The target is a polymerase beta nucleotidyltransferase domain-containing protein from Candidatus Gottesmanbacteria.

Target sequence: MVPISQEKIHDLCKKNDIAFLGVFGSAARDEYKGDSDVDLLVRYARPKGLFEHSGVALAFESLFGRKVDLVTDGALSKYIRTNVYRDLKPLYGKLQS

Starting minibinder: MTLAEVDAEIQRLAEEFYKKFADSDDIAGLKRDGAEVLKKGGALVAPHPALKKDFAIFRYFFPKRVERMVNAIRKANQ

Predicted starting complex, target first:
């Protein structure tokens, strides 16, 4: 588990209209390999533009102190989609809309 | 184009890119079209200094996403 306060995650998600945030990949499996990126799946409560989404990703990089790969469902390729949902651990909100 | 129209057009370019490659194994196409999104996005932003910072942030993240998509295809084909 990334050692970040649940309160800080909650505040950032609330400020950015996030309905769900989850971690997947090596961070979800506690298999950190030094400088591995933190893989995050996000679902917004309200539509976000591409620039707004990129700004949110940068905010999470600042919060975690690590590189972040912040993806929406639309950005998931077939090659990772099943693995993402299998490994997903919620950090904020619920996966159901 | 207005600022809102530029923002919307870059969004459209990226969404088309993700849709095209969601079920694709075409690595060369991924790299080519990923570079084209950045090239077209940069051209759209160039007349609009107010978008310079926003595009720079997008340019920081988008190539990493493309590289992740490429690497996922490579791993699947091993």

Every structure and binding outcome here was predicted by computation, and none was measured.

The first variant carried F21Y, in the binder's first helix, where Phe21 only grazed the target's Ser77. Predicted binding was essentially unchanged, so the starting design remained the incumbent. The tyrosine made no stable contact, suggesting that its hydroxyl had no partner within reach.

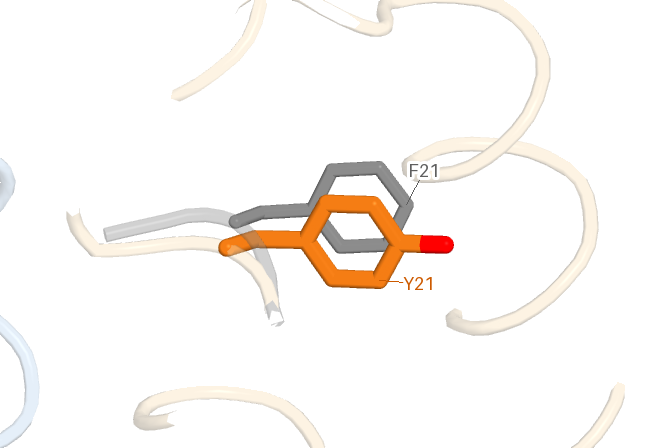
F21Y, with no target residue close enough to draw; in the close-ups the old side chain is gray, the new one orange and target residues blue. Each close-up shows one of several predicted models, with close polar atoms joined by dashes; only those that persist from model to model count as bonds in the text.

Next came Y18F and R68A. Tyr18 in helix 1 rested on the target's Ala75, and Arg68 in helix 3 formed salt bridges to its Asp37, Asp39 and Asp69. The predicted effect was neutral. Phe18 kept the alanine contact, Ala68 merely brushed Asp69, and the binder's Asp25 picked up the target's Tyr79. Those salt bridges may have been worth less than they looked, since exposed charges are also well satisfied by water.

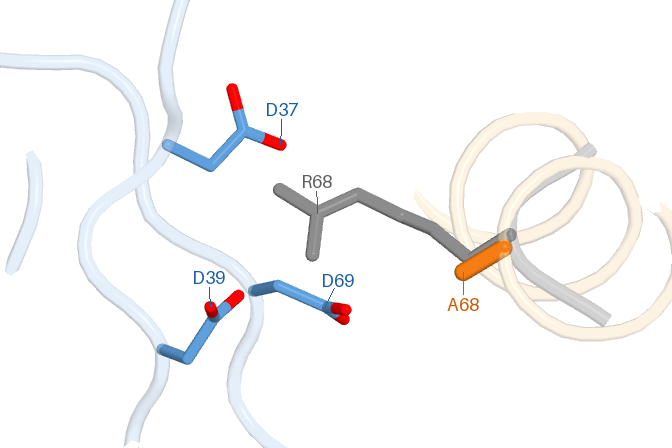
R68A beside the target's Asp37, Asp39 and Asp69.

A14V, D23E and F61Y were tried together. Ala14 in helix 1 touched the target's Leu50, the loop residue Asp23 made a backbone hydrogen bond to its Lys78, and Phe61 in helix 3 lay across its Ser54, Ala57, Leu58 and Glu61. The variant was predicted to bind about as well as the incumbent. Val14 lost contact, Glu23 kept only packing, and Tyr61 traded its packing for a hydrogen bond to the target's Glu61. New contacts from the binder's Asp7 and Tyr18 may have offset the losses.

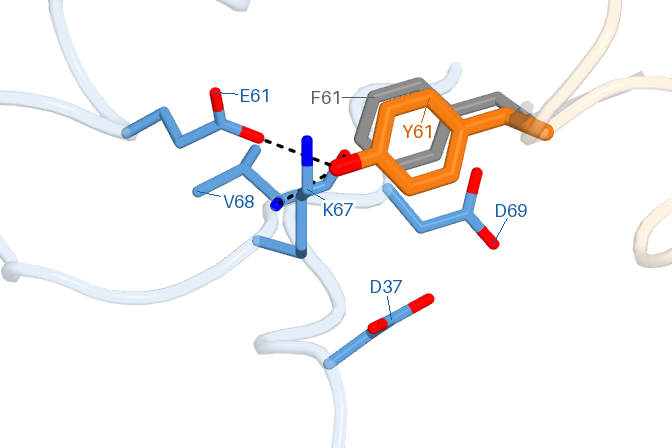
F61Y near the target's Glu61, Lys67 and Val68, with the old binder laid onto the new pose.

F55Y and K64R both altered helix 3, where Phe55 packed against the target's Phe51 and Lys64 just reached its Asp37, Glu61 and Lys67. The predicted effect was positive, and this became the incumbent. Tyr55 packed as before, while Arg64 formed a salt bridge to the target's Glu61, leaned on Lys67 and hydrogen-bonded to the Val68 backbone. Arginine's ability to serve several acceptors at once is the likelier explanation, though the pair was not separated.

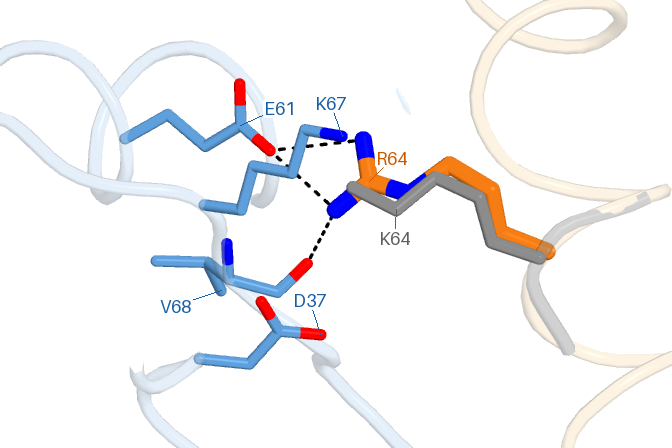
K64R among the target's Asp37, Glu61, Lys67 and Val68.

Another variant combined D23P, F61Q and I73W. Asp23 held the target's Lys78, Phe61 covered the helical patch around its Ala57 and Leu58, and Ile73 in helix 3 touched its Tyr79. It was predicted to bind far worse, and no reliable pose emerged. A stiffened loop, a polar group on a greasy patch or an oversized tryptophan could each have been responsible.

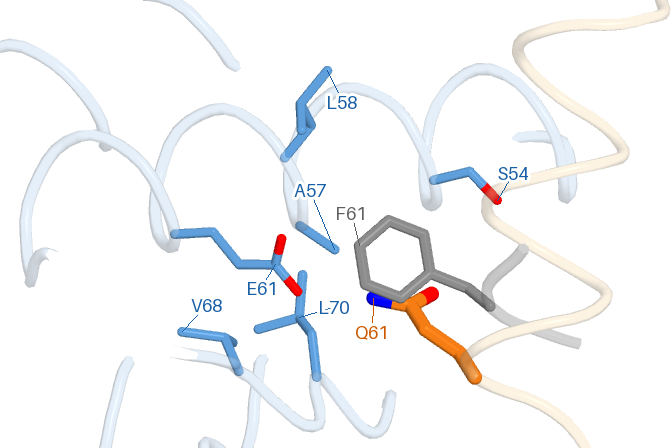
F61Q with the target's Ser54, Ala57, Leu58 and Glu61.

Q11K changed a helix 1 glutamine that packed on the target's Leu50 and hydrogen-bonded to its backbone. The predicted effect was strongly positive, giving a new incumbent. Lys11 bonded to the backbone of the target's Lys48 and lay along Gly49 and Leu50. The binder's Asp7 gained contacts there too, while its Ile10, Ala14 and Phe61 each lost one. Lysine's long stem and charged tip probably suited this exposed backbone, although the contacts alone hardly explain so large a gain.

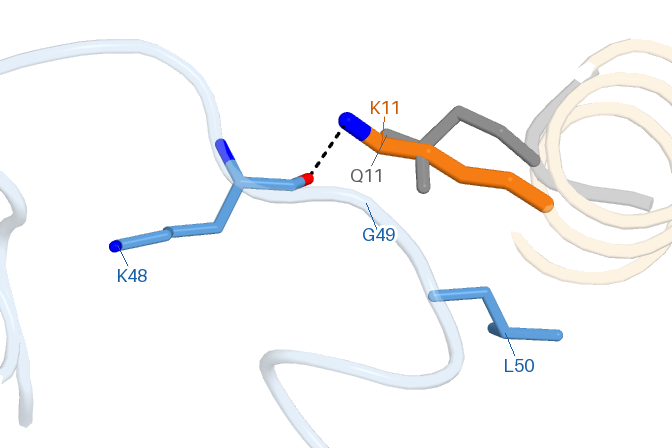
Q11K against the target's Lys48, Gly49 and Leu50.

F61H replaced the ring that now sat on the target's Ala57, Leu58 and Glu61. This variant was predicted to bind worse. Histidine hydrogen-bonded to that glutamate but gave up the packing, and the binder's Tyr60 lost its own hold on the same glutamate. One polar bond was apparently poor payment for the hydrophobic cover.

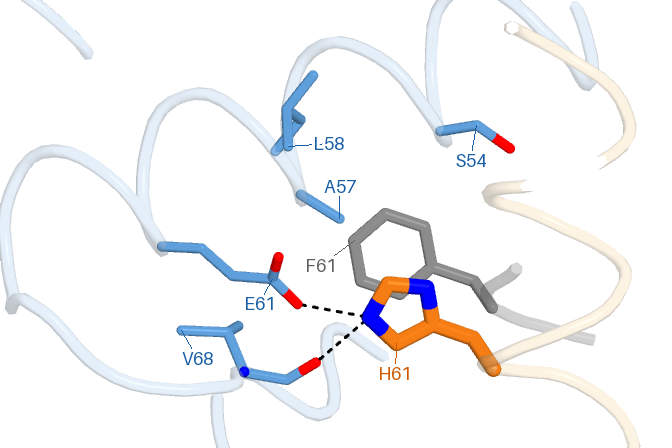
F61H facing the target's Ala57, Leu58 and Glu61.

D7W was tested alone. Asp7 in helix 1 nestled against the target's Gly49, Leu50 and Phe51 and hydrogen-bonded to the backbone of the latter two. The predicted effect was severely negative, with no trustworthy pose. A small carboxylate is well suited to accepting bonds from free backbone NH groups at the start of a helix, whereas tryptophan cannot do so and was probably too bulky as well.

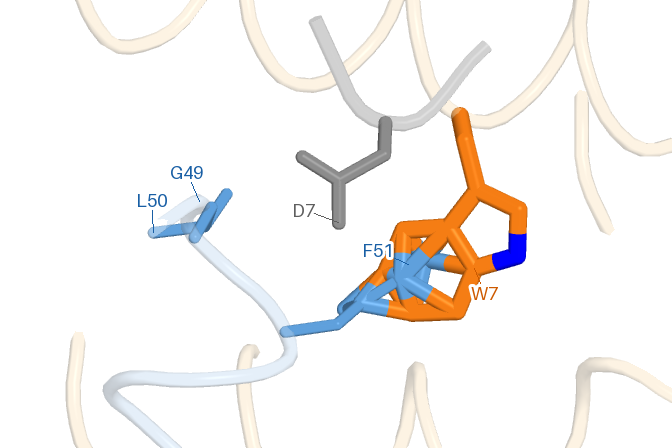
D7W at the target's Gly49, Leu50 and Phe51.

With F61V, the side chain over the target's Ala57, Leu58 and Glu61 became a branched aliphatic one. The predicted effect was negative. Valine only skimmed the target's Ser54 and Ala57, and new contacts from the binder's Tyr60 and Arg65 did not make up the difference. The position seemed to need reach as well as hydrophobicity.

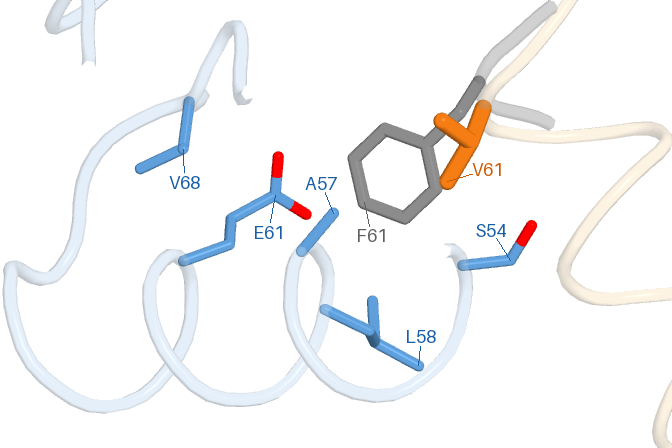
F61V with the target's Ser54, Ala57 and Leu58.

L3P, A14V and R68K came as a set. Leu3 and Ala14 in helix 1 had no stable target contact, while Arg68 bridged the target's Asp37, Asp39 and Asp69. The variant was predicted to bind better and took over as the incumbent. Pro3 stayed clear of the interface, Val14 reached the target's Leu50, and Lys68 kept salt bridges to Asp37 and Asp39. Valine's extra packing may have helped in this background, unlike in its earlier appearance, but no single mutation could be credited.

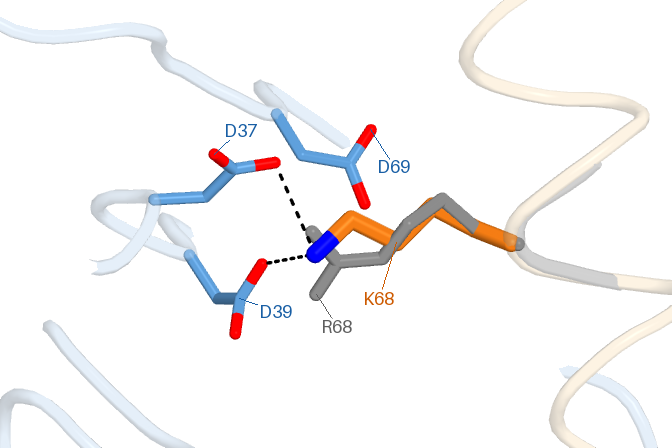
R68K beside the target's Asp37, Asp39 and Asp69.

Then came D25E, Y60N and R64Y. The loop residue Asp25 grazed the target's Tyr79, Tyr60 hydrogen-bonded to its Glu61, and Arg64 engaged its Glu61, Lys67 and Val68. Together they were predicted to bind worse. Glu25 changed little, Asn60 lost contact, and Tyr64 turned to the target's Asp37, Lys67 and Asp69. Losing both polar links to the glutamate was a plausible cause.

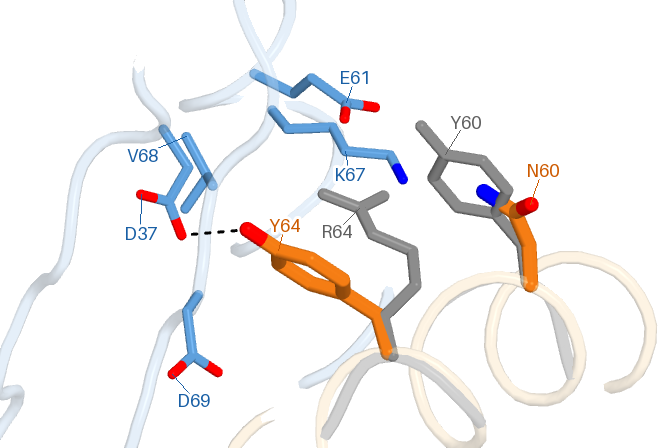
R64Y and Y60N near the target's Asp37, Glu61, Lys67 and Asp69.

V14G was paired with A22F. Val14 packed on the target's Leu50, and Ala22 in the loop shared a backbone-to-backbone hydrogen bond with its Lys78. The predicted effect was strongly negative. Phe22 kept that bond and added packing on the target's Leu76, Ser77 and Lys78, but Gly14 scarcely reached Leu50, and the binder's Asp7 lost its grip on Gly49 and Leu50. Glycine may have loosened helix 1, or the new ring may have shifted the binder.

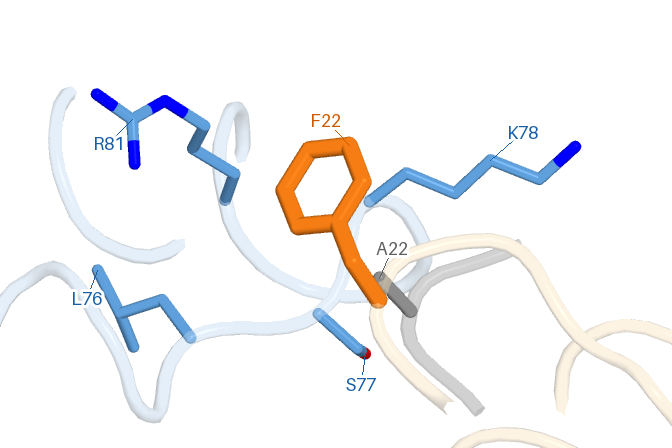
A22F alongside the target's Leu76, Ser77, Lys78 and Arg81.

D23N removed the charge from the loop residue that packed against the target's Lys78 and bonded to it through the backbone. Predicted binding stayed about level. Asparagine kept the packing without the hydrogen bond, so neither charge nor bond appeared essential.

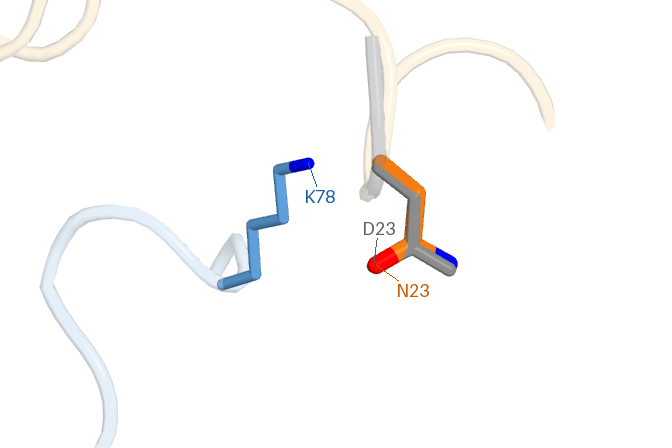
D23N next to the target's Lys78.

D7V, S24E and F58V touched three separate sites. Asp7 bonded to the backbone of the target's Leu50 and Phe51, Ser24 in the loop made a backbone hydrogen bond to its Tyr79, and Phe58 in helix 3 packed on Leu50 and Phe51. This combination was predicted to bind far worse. Val7 retained only packing on Phe51, Glu24 hardly met Tyr79, and Val58 kept both partners with less bulk. The binder's Lys11 also let go. The missing aspartate bonds were a likely contributor, in line with D7W.

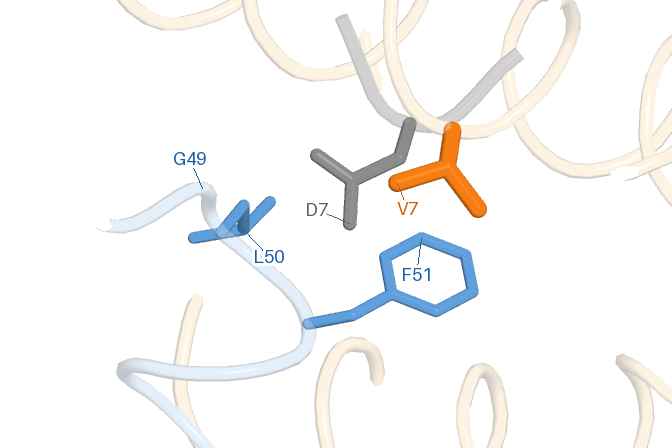
D7V at the target's Gly49, Leu50 and Phe51.

In K11I with F58S, the residues replaced were the lysine bonded to the target's Lys48 backbone and the ring resting on its Leu50 and Phe51. The predicted effect was sharply negative. Ile11 packed on the target's Gly49 and Leu50 but could offer no side-chain hydrogen bond. Ser58 bonded to the target's Ser54 and still touched Leu50, but left Phe51. Either loss could have mattered.

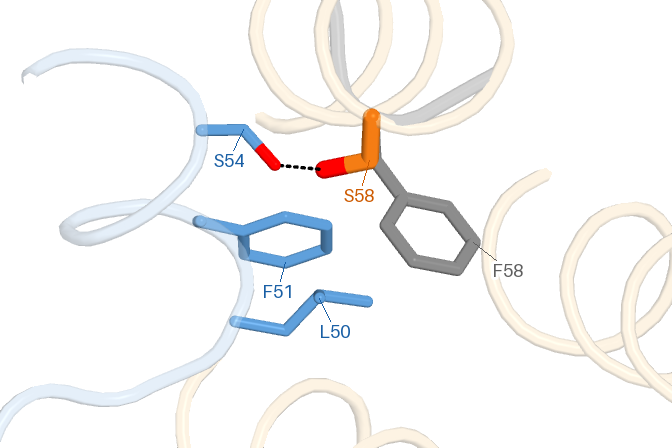
F58S with the target's Leu50, Phe51 and Ser54.

D23N returned with K31R and Y55F. Asp23 contacted the target's Lys78, Lys31 in helix 2 had no lasting contact, and Tyr55 packed on the target's Phe51. There was no clear predicted effect. Asn23 and Phe55 kept their packing, and Arg31 stayed off the target. The hydroxyl at 55 thus looked dispensable, pointing to Arg64 as the source of the earlier joint gain.

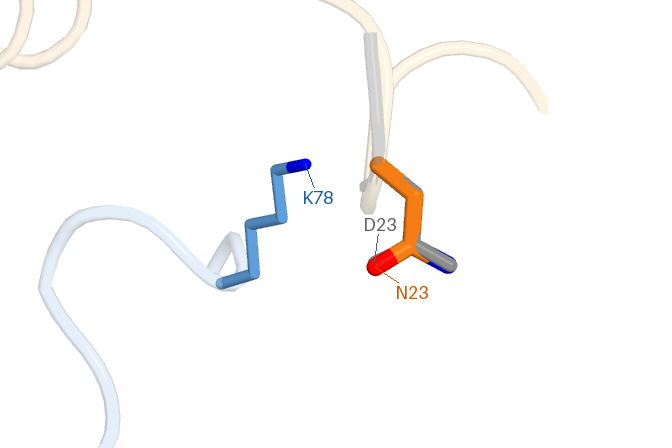
D23N near the target's Lys78.

I10M and F61Y replaced a helix 1 isoleucine on the target's Leu50 and the ring over its Ala57, Leu58 and Glu61. The pair was predicted to bind worse. Met10 reached both Leu50 and Phe51 on the target, but Tyr61 held only Ala57, and the binder's Lys11 and Tyr55 each lost a packing contact. Reduced coverage may have contributed, though tyrosine at 61 had been tolerated in another combination, so methionine could not be cleared.

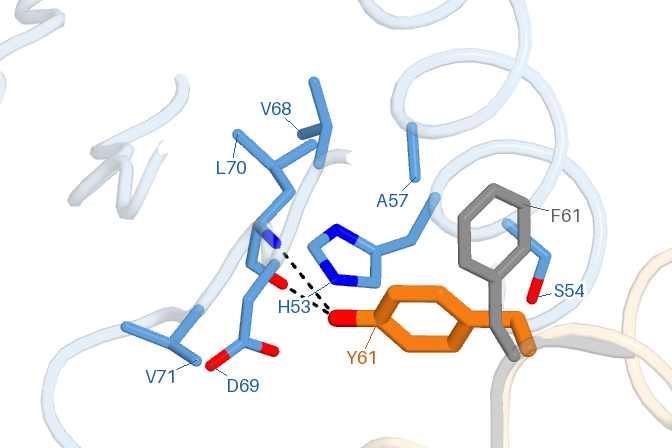
F61Y near the target's Ser54, Ala57, Val68 and Leu70.

A22S added a hydroxyl to the loop residue whose backbone paired with the target's Lys78. The variant was predicted to bind much like the incumbent and was not kept. Serine preserved the pairing and bonded to the target's Arg81, while the binder's Asp23 swapped its backbone bond for a salt bridge to Lys78. These peripheral polar contacts apparently added little.

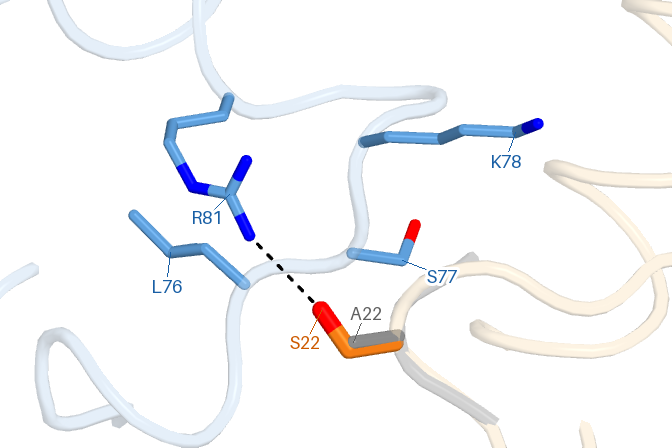
A22S beside the target's Lys78 and Arg81.

K11Q, D23W and A76S were combined. Lys11 held the target's Lys48 backbone and Leu50, Asp23 contacted its Lys78, and Ala76 in helix 3 touched its Tyr79. The predicted effect was negative. Gln11 still bonded to Lys48, Trp23 kept only packing on Lys78, and Ser76 stayed on Tyr79. The contacts explained little, but the result agreed with the earlier preference for lysine at 11 and suggested that its advantage went beyond that one bond.

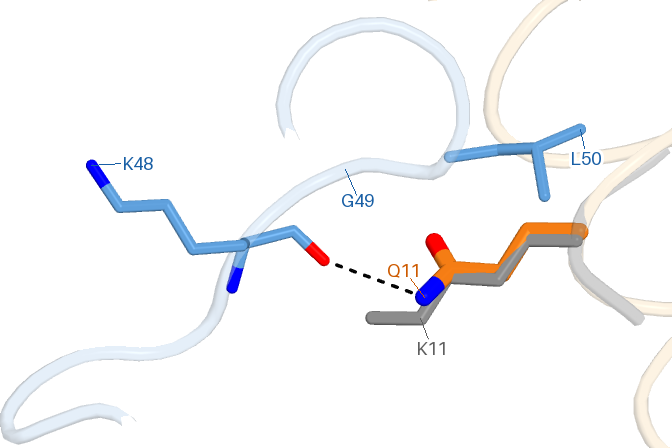
K11Q against the target's Lys48, Gly49 and Leu50.

The best design overall carried L3P, Q11K, A14V, F55Y, K64R and R68K. It had a confidently modelled interface and was predicted to bind far better than the starting design.

Final sequence: MTPAEVDAEIKRLVEEFYKKFADSDDIAGLKRDGAEVLKKGGALVAPHPALKKDYAIFRYFFPRRVEKMVNAIRKANQ

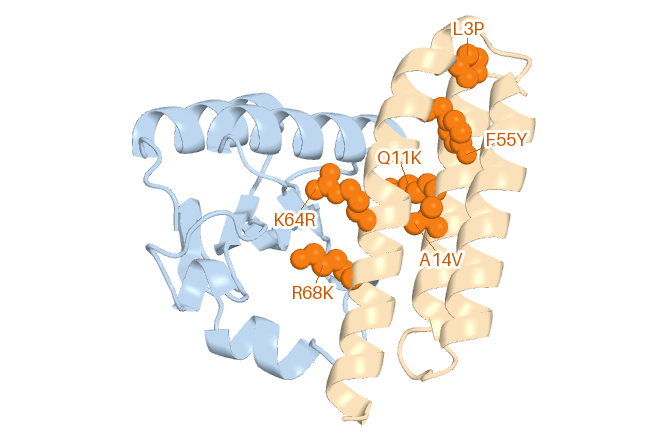
The final complex, with the target pale blue, the binder pale orange and side chains that differ from the start as orange spheres.

The predictions favored a binder that gripped the target's Lys48 to Phe51 stretch in two ways. Its backbone called for aspartate at binder position 7 and lysine at 11. Its Leu50 and Phe51 side chains were enclosed by a largely hydrophobic cluster, including the binder's Ile10, Val14, Leu51 and Phe58 and either phenylalanine or tyrosine at 55. Further along, the target's Ala57 and Leu58 were best covered by phenylalanine at 61, and its Glu61 appeared to suit tyrosine at 60 and arginine at 64.

The edges were more forgiving: binder position 23 accepted asparagine, 22 accepted serine, and the salt bridges from 68 seemed optional. The predictions argued most directly against tryptophan at 7 and histidine or valine at 61. On the less certain evidence of combined mutations, they also disfavored valine at 7, isoleucine at 11, a smaller residue at 58, and glycine at 14 together with a bulky residue at 22.